# Shaping a minibinder against an ArsR family regulator

A tryptophan presents its broad indole ring from a helix of our target, an ArsR family transcriptional regulator from Verrucomicrobiota. It shares the binding site with a histidine, a stretch of nonpolar side chains and several charged residues.

The target sequence is: MGTRWGINRTVAQIHALLFLSPRPLPAEEIAVTLGIARSNVSNSLHELQNWGIDMFRVITHERKKREIDPTLQVLRRCIAEAGKAKSADRYTREQLTDLLQFFELAETAYLQLEKLPTAALLKLAKMGDKAVRLLGMAKR

The starting minibinder, 69 residues long, is: MSEEDDDGSFSLLLKLLANFAKLLRRMRAKREKNGDKIPSREDVDRFSEEIYRIMTRLDRAVRRVERRR

Predicted complex (target, then binder):
Amino acid sequence: MGTRWGINRTVAQIHALLFLSPRPLPAEEIAVTLGIARSNVSNSLHELQNWGIDMFRVITHERKKREIDPTLQVLRRCIAEAGKAKSADRYTREQLTDLLQFFELAETAYLQLEKLPTAALLKLAKMGDKAVRLLGMAKR
Amino acid sequence: MSEEDDDGSFSLLLKLLANFAKLLRRMRAKREKNGDKIPSREDVDRFSEEIYRIMTRLDRAVRRVERRR
Repeated sequence: MGTRWGINRTVAQIHALLFLSPRPLPAEEIAVTLGIARSNVSNSLHELQNWGIDMFRVITHERKKREIDPTLQVLRRCIAEAGKAKSADRYTREQLTDLLQFFELAETAYLQLEKLPTAALLKLAKMGDKAVRLLGMAKR
Repeated sequence: MSEEDDDGSFSLLLKLLANFAKLLRRMRAKREKNGDKIPSREDVDRFSEEIYRIMTRLDRAVRRVERRR
């Protein structure tokens, strides 16, 4: 009743497969690889896309309603403290840095998204998992 | 107390997103180690469990944030 996300094991499996794969996979190949029906792949990709849209909207809406950057300041402090922890470790610092870059790119995109038609927003959200990779991995 | 929960709800969301980024880095490292090979089903199943848990927690956290003013 209150949830719209069909988060299930199939959605998570598709997410993992797509992220782990070295190349884009068409729906037919996803279906064969996971041993599931093609229609289930299509439905699950749609649910993954909807999940990405909702996540993006909540984060950007909350940011607009709050102070300009209290969330990014907290994250930046966490990154700075992780960088001082000598034994921590490059993974933790790099992971927080990539997440911060993702939020900064999403903030910039939000300012432009207010002007986009709904169809363009849906195209951008269709890249839900890929949008995370694009925003965080575009430089790589 | 409920005001602490409100601040904690957004902070929890951000912490879960940081954990999600950490998971994605582990998966990227595994992909690079595999090179051009399609990932093994064992790896897909293992990481999918972690993704499922994080997505479920994120869904709950997002809904709590949406209910705040």

The binder lays two helices against the target. From the first, Phe20 rests on target His15 and Trp51. From the second, Met55 and Leu58 meet the same tryptophan. All complexes here are computed models, so every binding outcome is a prediction rather than a measurement. Each mutant is made from the best design so far, and mutations always refer to the binder.

## R63N

With R63N, is predicted binding tightened or loosened? Seemingly neither. Binder Arg63, on the second helix, hydrogen-bonds to the backbone of target Gly2 and leans on Thr3. The shorter asparagine only grazes target Gly2 and Arg4, which suggests that this hold on the start of the target chain is worth little. The starting design stays.

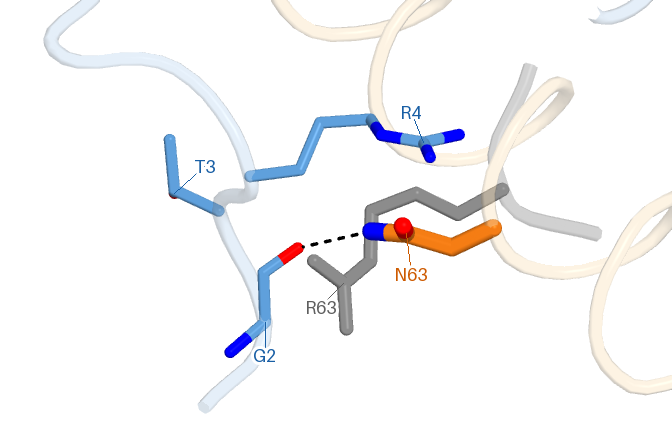
R63N is shown with the old side chain in gray, the new one in orange, and target Gly2, Thr3 and Arg4 in blue. These views use one predicted model apiece and draw its polar contacts as dashes; some don't hold up in repeat predictions, and the text doesn't count them.

## D36G and E66R

Is the D36G, E66R mutant an improvement over the best design so far? Yes, a predicted improvement. Binder position 36, in the connecting loop, hardly reaches target Pro22 as either aspartate or glycine. Position 66, on the second helix, lies against target Val58 before and after.

These contacts do not explain the gain. A more positive charge or a more flexible loop might help, but neither mutation is tested alone. Both are carried forward.

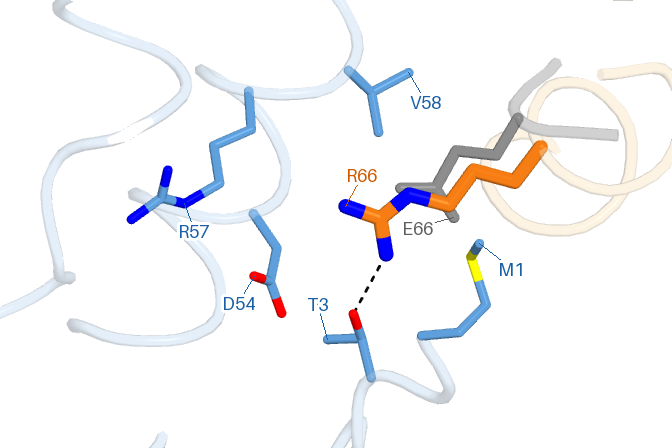
E66R is shown near target Asp54, Arg57 and Val58.

## S48R

Does S48R make this a weaker binder of the target? Yes, it is predicted to be far weaker. Binder Ser48, on the second helix, fits against target Ala12 and Gln13. Arginine keeps those neighbors but also presses against target Arg9, bringing like charges together. Repulsion and crowding probably outweigh a new contact between binder Arg28 and target Phe19. Serine stays.

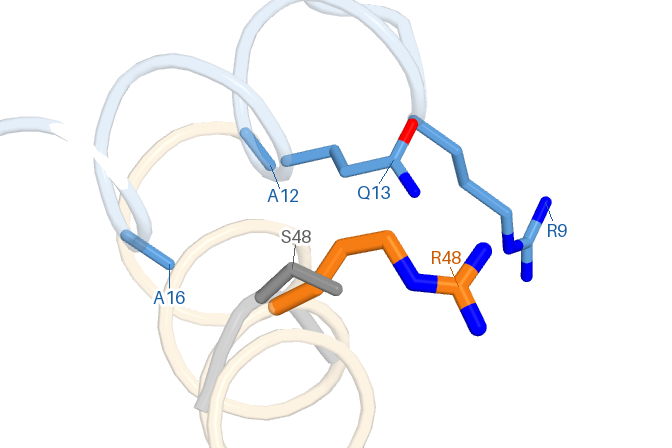
S48R is shown with target Arg9, Ala12, Gln13 and Ala16.

## F10S, R31V and S48M

Do F10S, R31V and S48M leave predicted binding better or worse? Far worse, and they are dropped. Beforehand, binder Phe10 rests on target Glu62 and Arg66, and binder Ser48 on target Ala12 and Gln13. Binder Arg31, late in the first helix, hydrogen-bonds to the backbone of target Phe19 and lies along Leu20, Ser21 and Pro22.

The mutant cannot be placed reliably on the target, so its contacts are unknown. Losing the ring, shortening the arginine or adding bulk at position 48 could each contribute.

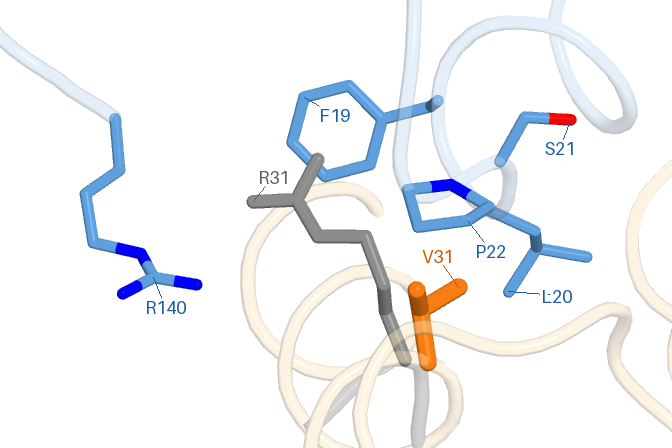
R31V is shown near target Phe19, Leu20, Ser21 and Pro22, with the mutant laid onto the earlier design's pose.

## K37L and E49D

With K37L and E49D, does modelled binding tighten or loosen? Apparently neither. Binder loop position 37 only brushes target Pro22, whether lysine or leucine. On the second helix, Asp49 preserves the salt bridge that Glu49 makes with target Arg9, so the shorter acid seems to reach well enough. Neither mutation is kept.

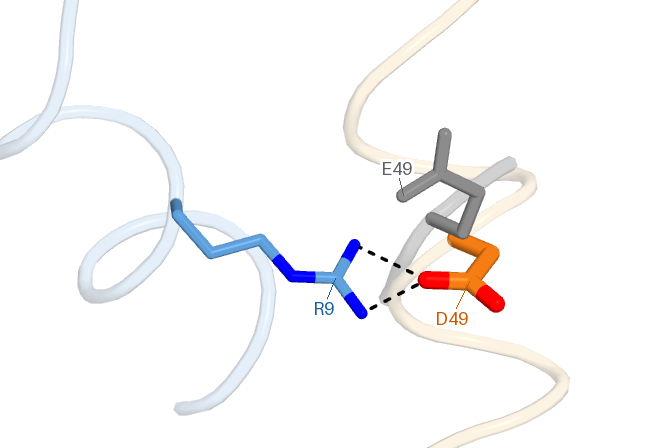
E49D is shown beside target Arg9.

## P39E and R69E

Does the P39E, R69E mutant improve on the best design so far? No, it is a predicted step backward. Binder Pro39, in the loop, nestles against target Leu17, Leu20 and Ser21, whereas glutamate finds no lasting contact on that largely nonpolar patch. At the binder's tail, Arg69 pairs with target Glu62. Glu69 instead faces that like charge, although it forms a salt bridge with target Lys65.

Binder Lys30 also loses target Leu20, while binder Arg31 gains a hydrogen bond to the backbone of target Ser21. Either mutation could be responsible for the decline, and both are discarded.

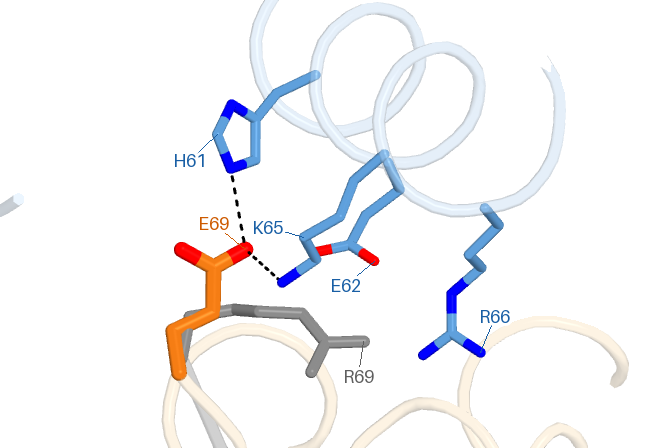
R69E is shown with target His61, Glu62, Lys65 and Arg66.

## S48G, D59S and R69Q

Might S48G, D59S and R69Q weaken the binder? It is predicted to be no weaker, just equivalent. Binder Gly48 retains only a light touch on target Ala12 and Gln13, and binder Gln69 gives up the salt bridge to target Glu62. On the second helix, Ser59 stays against target Trp5, as aspartate does, and adds a hydrogen bond to target Trp51. Small gains and losses may cancel. None of these mutations is adopted here.

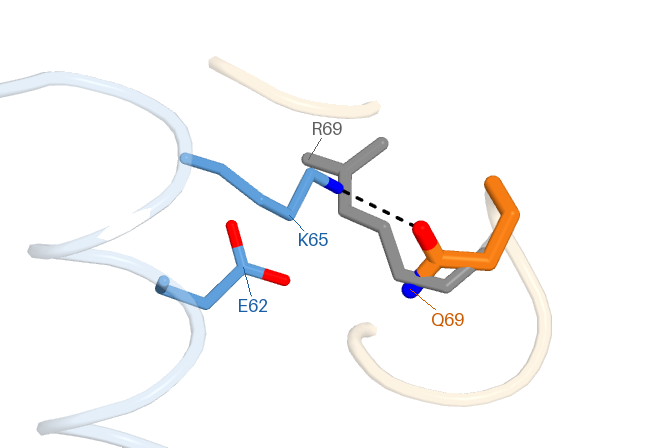
R69Q is shown near target Glu62 and Lys65, with the old binder laid onto the new pose.

## F10L, E49D and D59E

Is binding expected to be better or worse with F10L, E49D and D59E? Worse. Binder Leu10 still meets target Glu62 and Arg66, binder Asp49 still pairs with target Arg9, and binder Glu59 still rests on target Trp5, so the contacts offer no clear cause.

Since E49D is tolerated alongside K37L, suspicion falls on the lost aromatic surface at position 10 or the longer acid at 59. The mutant is set aside.

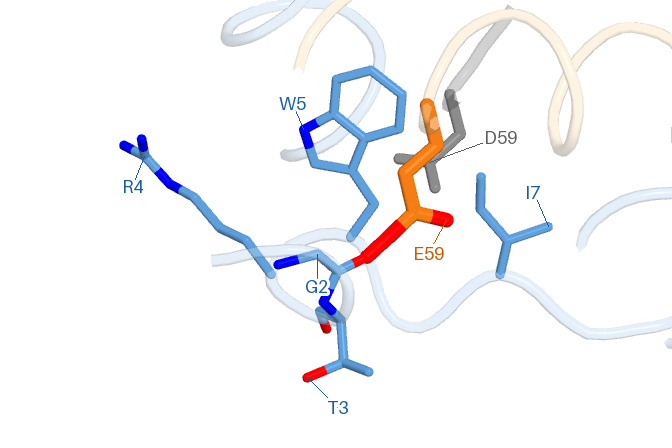
D59E is shown with target Arg4, Trp5 and Ile7.

## F20Y

With F20Y, is predicted binding tightened or loosened? Tightened, by the look of it. Binder Phe20, on the first helix, lies against target His15 and Trp51. Tyrosine keeps the ring against the tryptophan and adds a hydrogen bond to the histidine, so its hydroxyl plausibly satisfies a polar partner that phenylalanine cannot.

Elsewhere, binder Asp6 gains a salt bridge with target Arg66, and binder Arg31 loses its hydrogen bond to the backbone of target Phe19. As the only mutation, F20Y earns the credit and is carried forward.

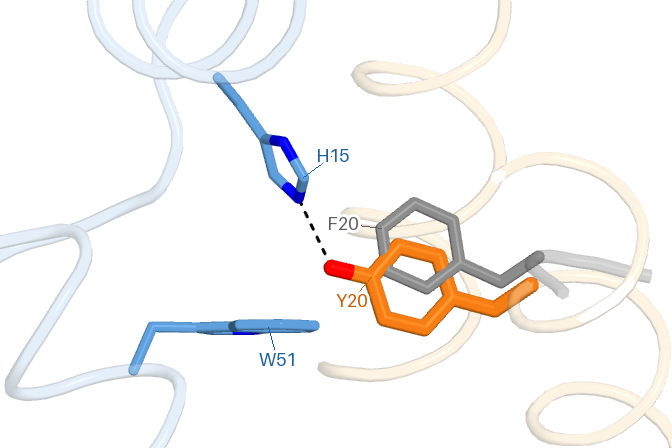
F20Y is shown beside target His15 and Trp51.

## Y52F and R69S

Is the Y52F, R69S mutant an improvement? No, its predicted binding is on par. On the second helix, Phe52 keeps tyrosine's contacts with target Asn8, Arg9 and Ala12 but loses Ile7. Binder Ser69 gives up both an attraction to target Glu62 and a repulsion from target Lys65, which may offset each other. Binder Met55 also slips off target His15. The best design so far is unchanged.

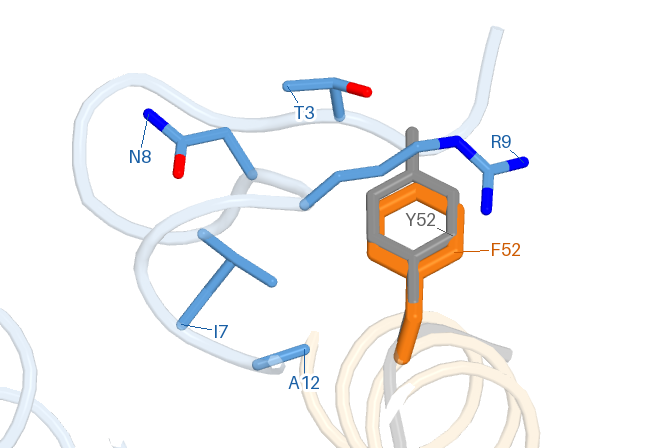
Y52F is shown with target Ile7, Asn8, Arg9 and Ala12.

## V62L

Would V62L make a weaker binder? Not weaker, just equivalent in the models. Binder Val62, on the second helix, sits on target Met55 and Val58, and the longer leucine also reaches Asp54. Binder Asp59 and Val65 pick up target Ile7 and Val58, respectively, while binder Asp6 loses its salt bridge to target Arg66. The extra contact brings no evident net benefit, and valine stays.

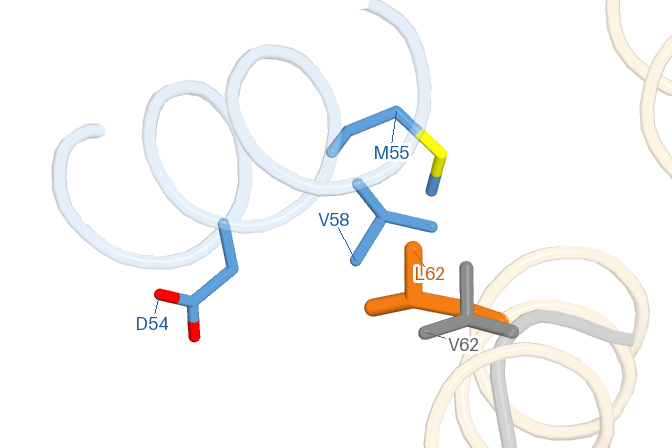
V62L is shown with target Asp54, Met55 and Val58.

## F10W, I51L and D59S

Do F10W, I51L and D59S leave the design binding better or worse? Better, the models predict. On the first helix, Trp10 keeps phenylalanine's contacts with target Glu62 and Arg66 and extends to Arg63. On the second, Leu51 holds target His15 and Ala16 but loses Ala12, as does binder Ser48. Binder Ser59 hydrogen-bonds to target Trp51, which Asp59 also does by this stage.

A broader ring lying across the long stems of charged side chains is an appealing explanation, but its effect is not isolated. All three mutations are carried forward.

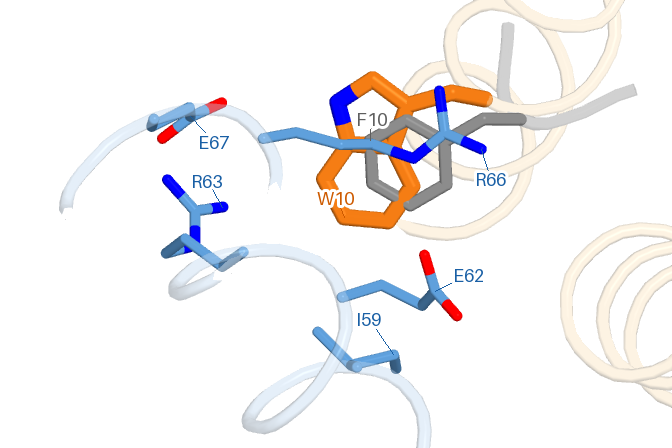
F10W is shown with target Ile59, Glu62, Arg63 and Arg66.

## S48G

With S48G alone, does computed binding tighten or loosen? Seemingly neither. Binder Ser48 now rests on target Gln13, while glycine only skims Ala12, Gln13 and Ala16. Binder Asp45 gains a hydrogen bond to that glutamine. Given the poor showing of the arginine and methionine mutants, smallness may matter more here than serine's hydroxyl. Serine is retained.

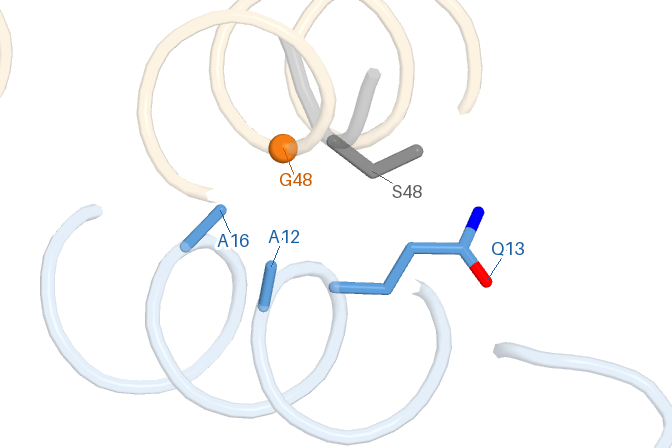
S48G is shown with target Ala12, Gln13 and Ala16.

## L51Y and R69K

Is the L51Y, R69K mutant an improvement over the best design so far? No, it is predicted to be a large step backward. Binder Leu51 fits against target His15 and Ala16. Tyrosine trades Ala16 for Ala12 and hydrogen-bonds to the histidine. Binder Lys69 loses the backbone hydrogen bond linking Arg69 with target Lys65, while binder Arg31 regains its bond to the backbone of target Phe19.

Mutants with glutamine or serine at position 69 hold level, so the bulky, polar tyrosine is the likelier culprit despite its hydrogen bond. Both mutations are dropped.

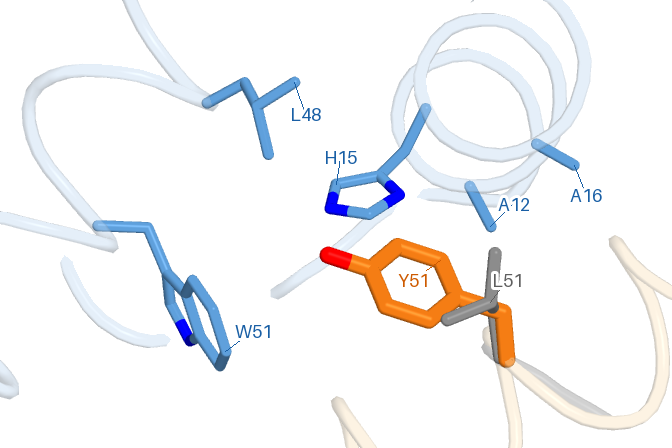
L51Y is shown with target Ala12, His15, Ala16, Leu48 and Trp51.

## R41T and T56F

Do R41T and T56F weaken the binder? No, predicted binding is equivalent. On the second helix, Arg41 only brushes target Gln13, Thr33 and Leu34, and binder Thr56 scarcely reaches target Ile7. Neither replacement makes a lasting contact, though binder Ser59 settles against target Trp5. Both positions appear peripheral, and neither mutation is kept.

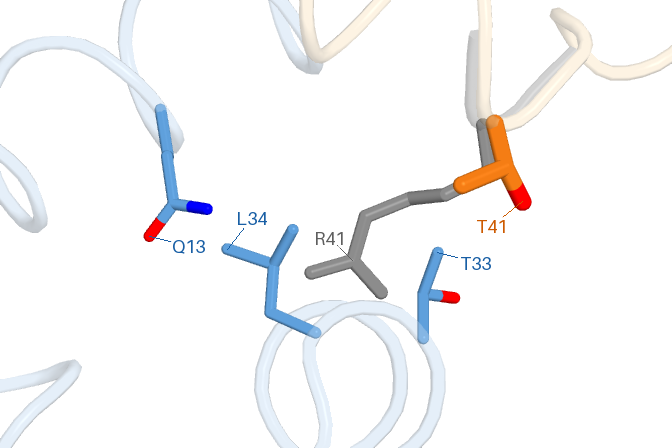
R41T is shown near target Gln13, Thr33 and Leu34.

## D7S

Does D7S leave binding better or worse? Neither, as modelled binding looks about equal. Early in the first helix, binder position 7 makes only glancing contact with target Arg66, as aspartate or serine. With no salt bridge to lose, removing the charge seems to cost little. Aspartate stays.

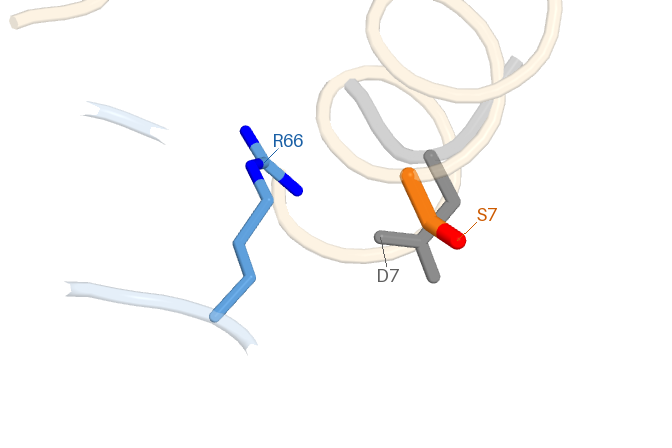
D7S is shown near target Arg66.

## D6R, D7S and V62A

With D6R, D7S and V62A, is predicted binding tightened or loosened? Neither, it seems. Binder Arg6 makes a backbone hydrogen bond with target Arg66, which Asp6 only grazes, and position 7 remains marginal. Binder Ala62 still meets target Met55 and Val58, suggesting that valine's branches are dispensable. These mutations are not carried forward.

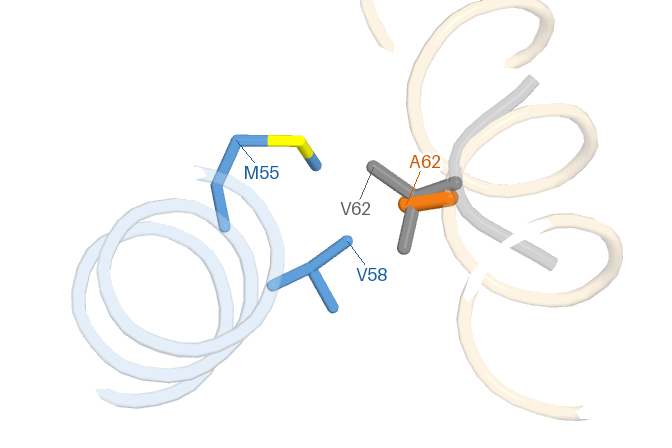
V62A is shown beside target Met55 and Val58.

## Y52K, L58M and V62A

Is the Y52K, L58M, V62A mutant an improvement? No, it is predicted to be on par. Each of these second-helix positions keeps its partners: 52 meets target Ile7 and Arg9, 58 meets target Trp51 and Met55, and 62 meets target Met55 and Val58. Lysine's hydrocarbon stem may stand in for the tyrosine ring. Binder Trp10, Ser48 and Thr56 gain contacts with target Ile59, Ala12 and Gly6, respectively, without a net benefit, so the mutant is not kept.

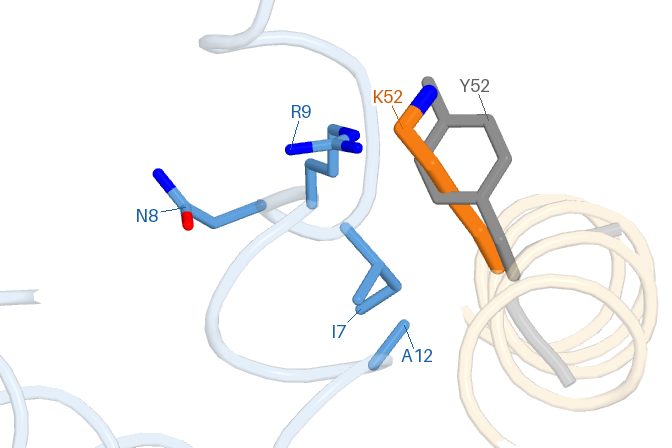
Y52K is shown with target Ile7, Asn8, Arg9 and Ala12.

## The resulting design

The best design overall carries D36G, E66R, F20Y, F10W, I51L and D59S. It is predicted to bind far better than the starting design, with a confidently modelled interface.

Its sequence is: MSEEDDDGSWSLLLKLLANYAKLLRRMRAKREKNGGKIPSREDVDRFSEELYRIMTRLSRAVRRVRRRR

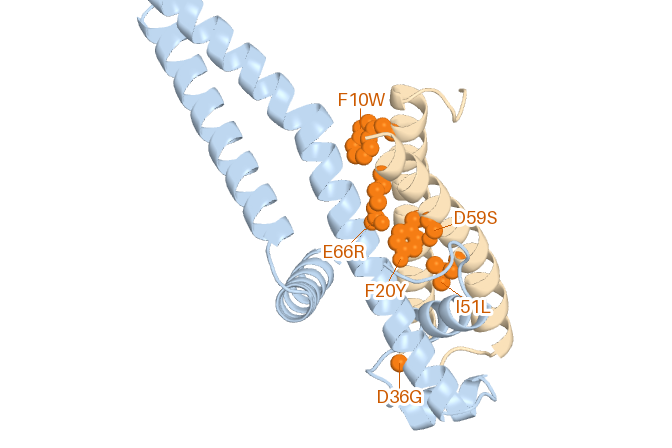
The whole final complex is shown with the target in pale blue, the binder in pale orange and the mutated side chains as orange spheres.

## What this target wants

Around target His15 and Trp51, the predictions favor nonpolar packing with well-placed hydrogen bonds. Binder Tyr20 is the best-supported choice, accompanied by Leu51, Met55, Leu58 and Ser59. They also appear to favor a large aromatic residue at binder position 10, across target Glu62, Arg63 and Arg66, although that evidence comes from combined mutations.

Binder Met27, Arg31, Pro39 and Phe47 cover the patch around target Leu20, and an acid at binder position 49 pairs with target Arg9. Binder position 48 does best when small, position 62 accepts aliphatic side chains of several sizes, and Gly36 and Arg66 are favored as a pair.

The predictions argue most directly against arginine at binder position 48. With less certainty, they discourage tyrosine at 51, smaller side chains at 10, and acids at 39 and 69.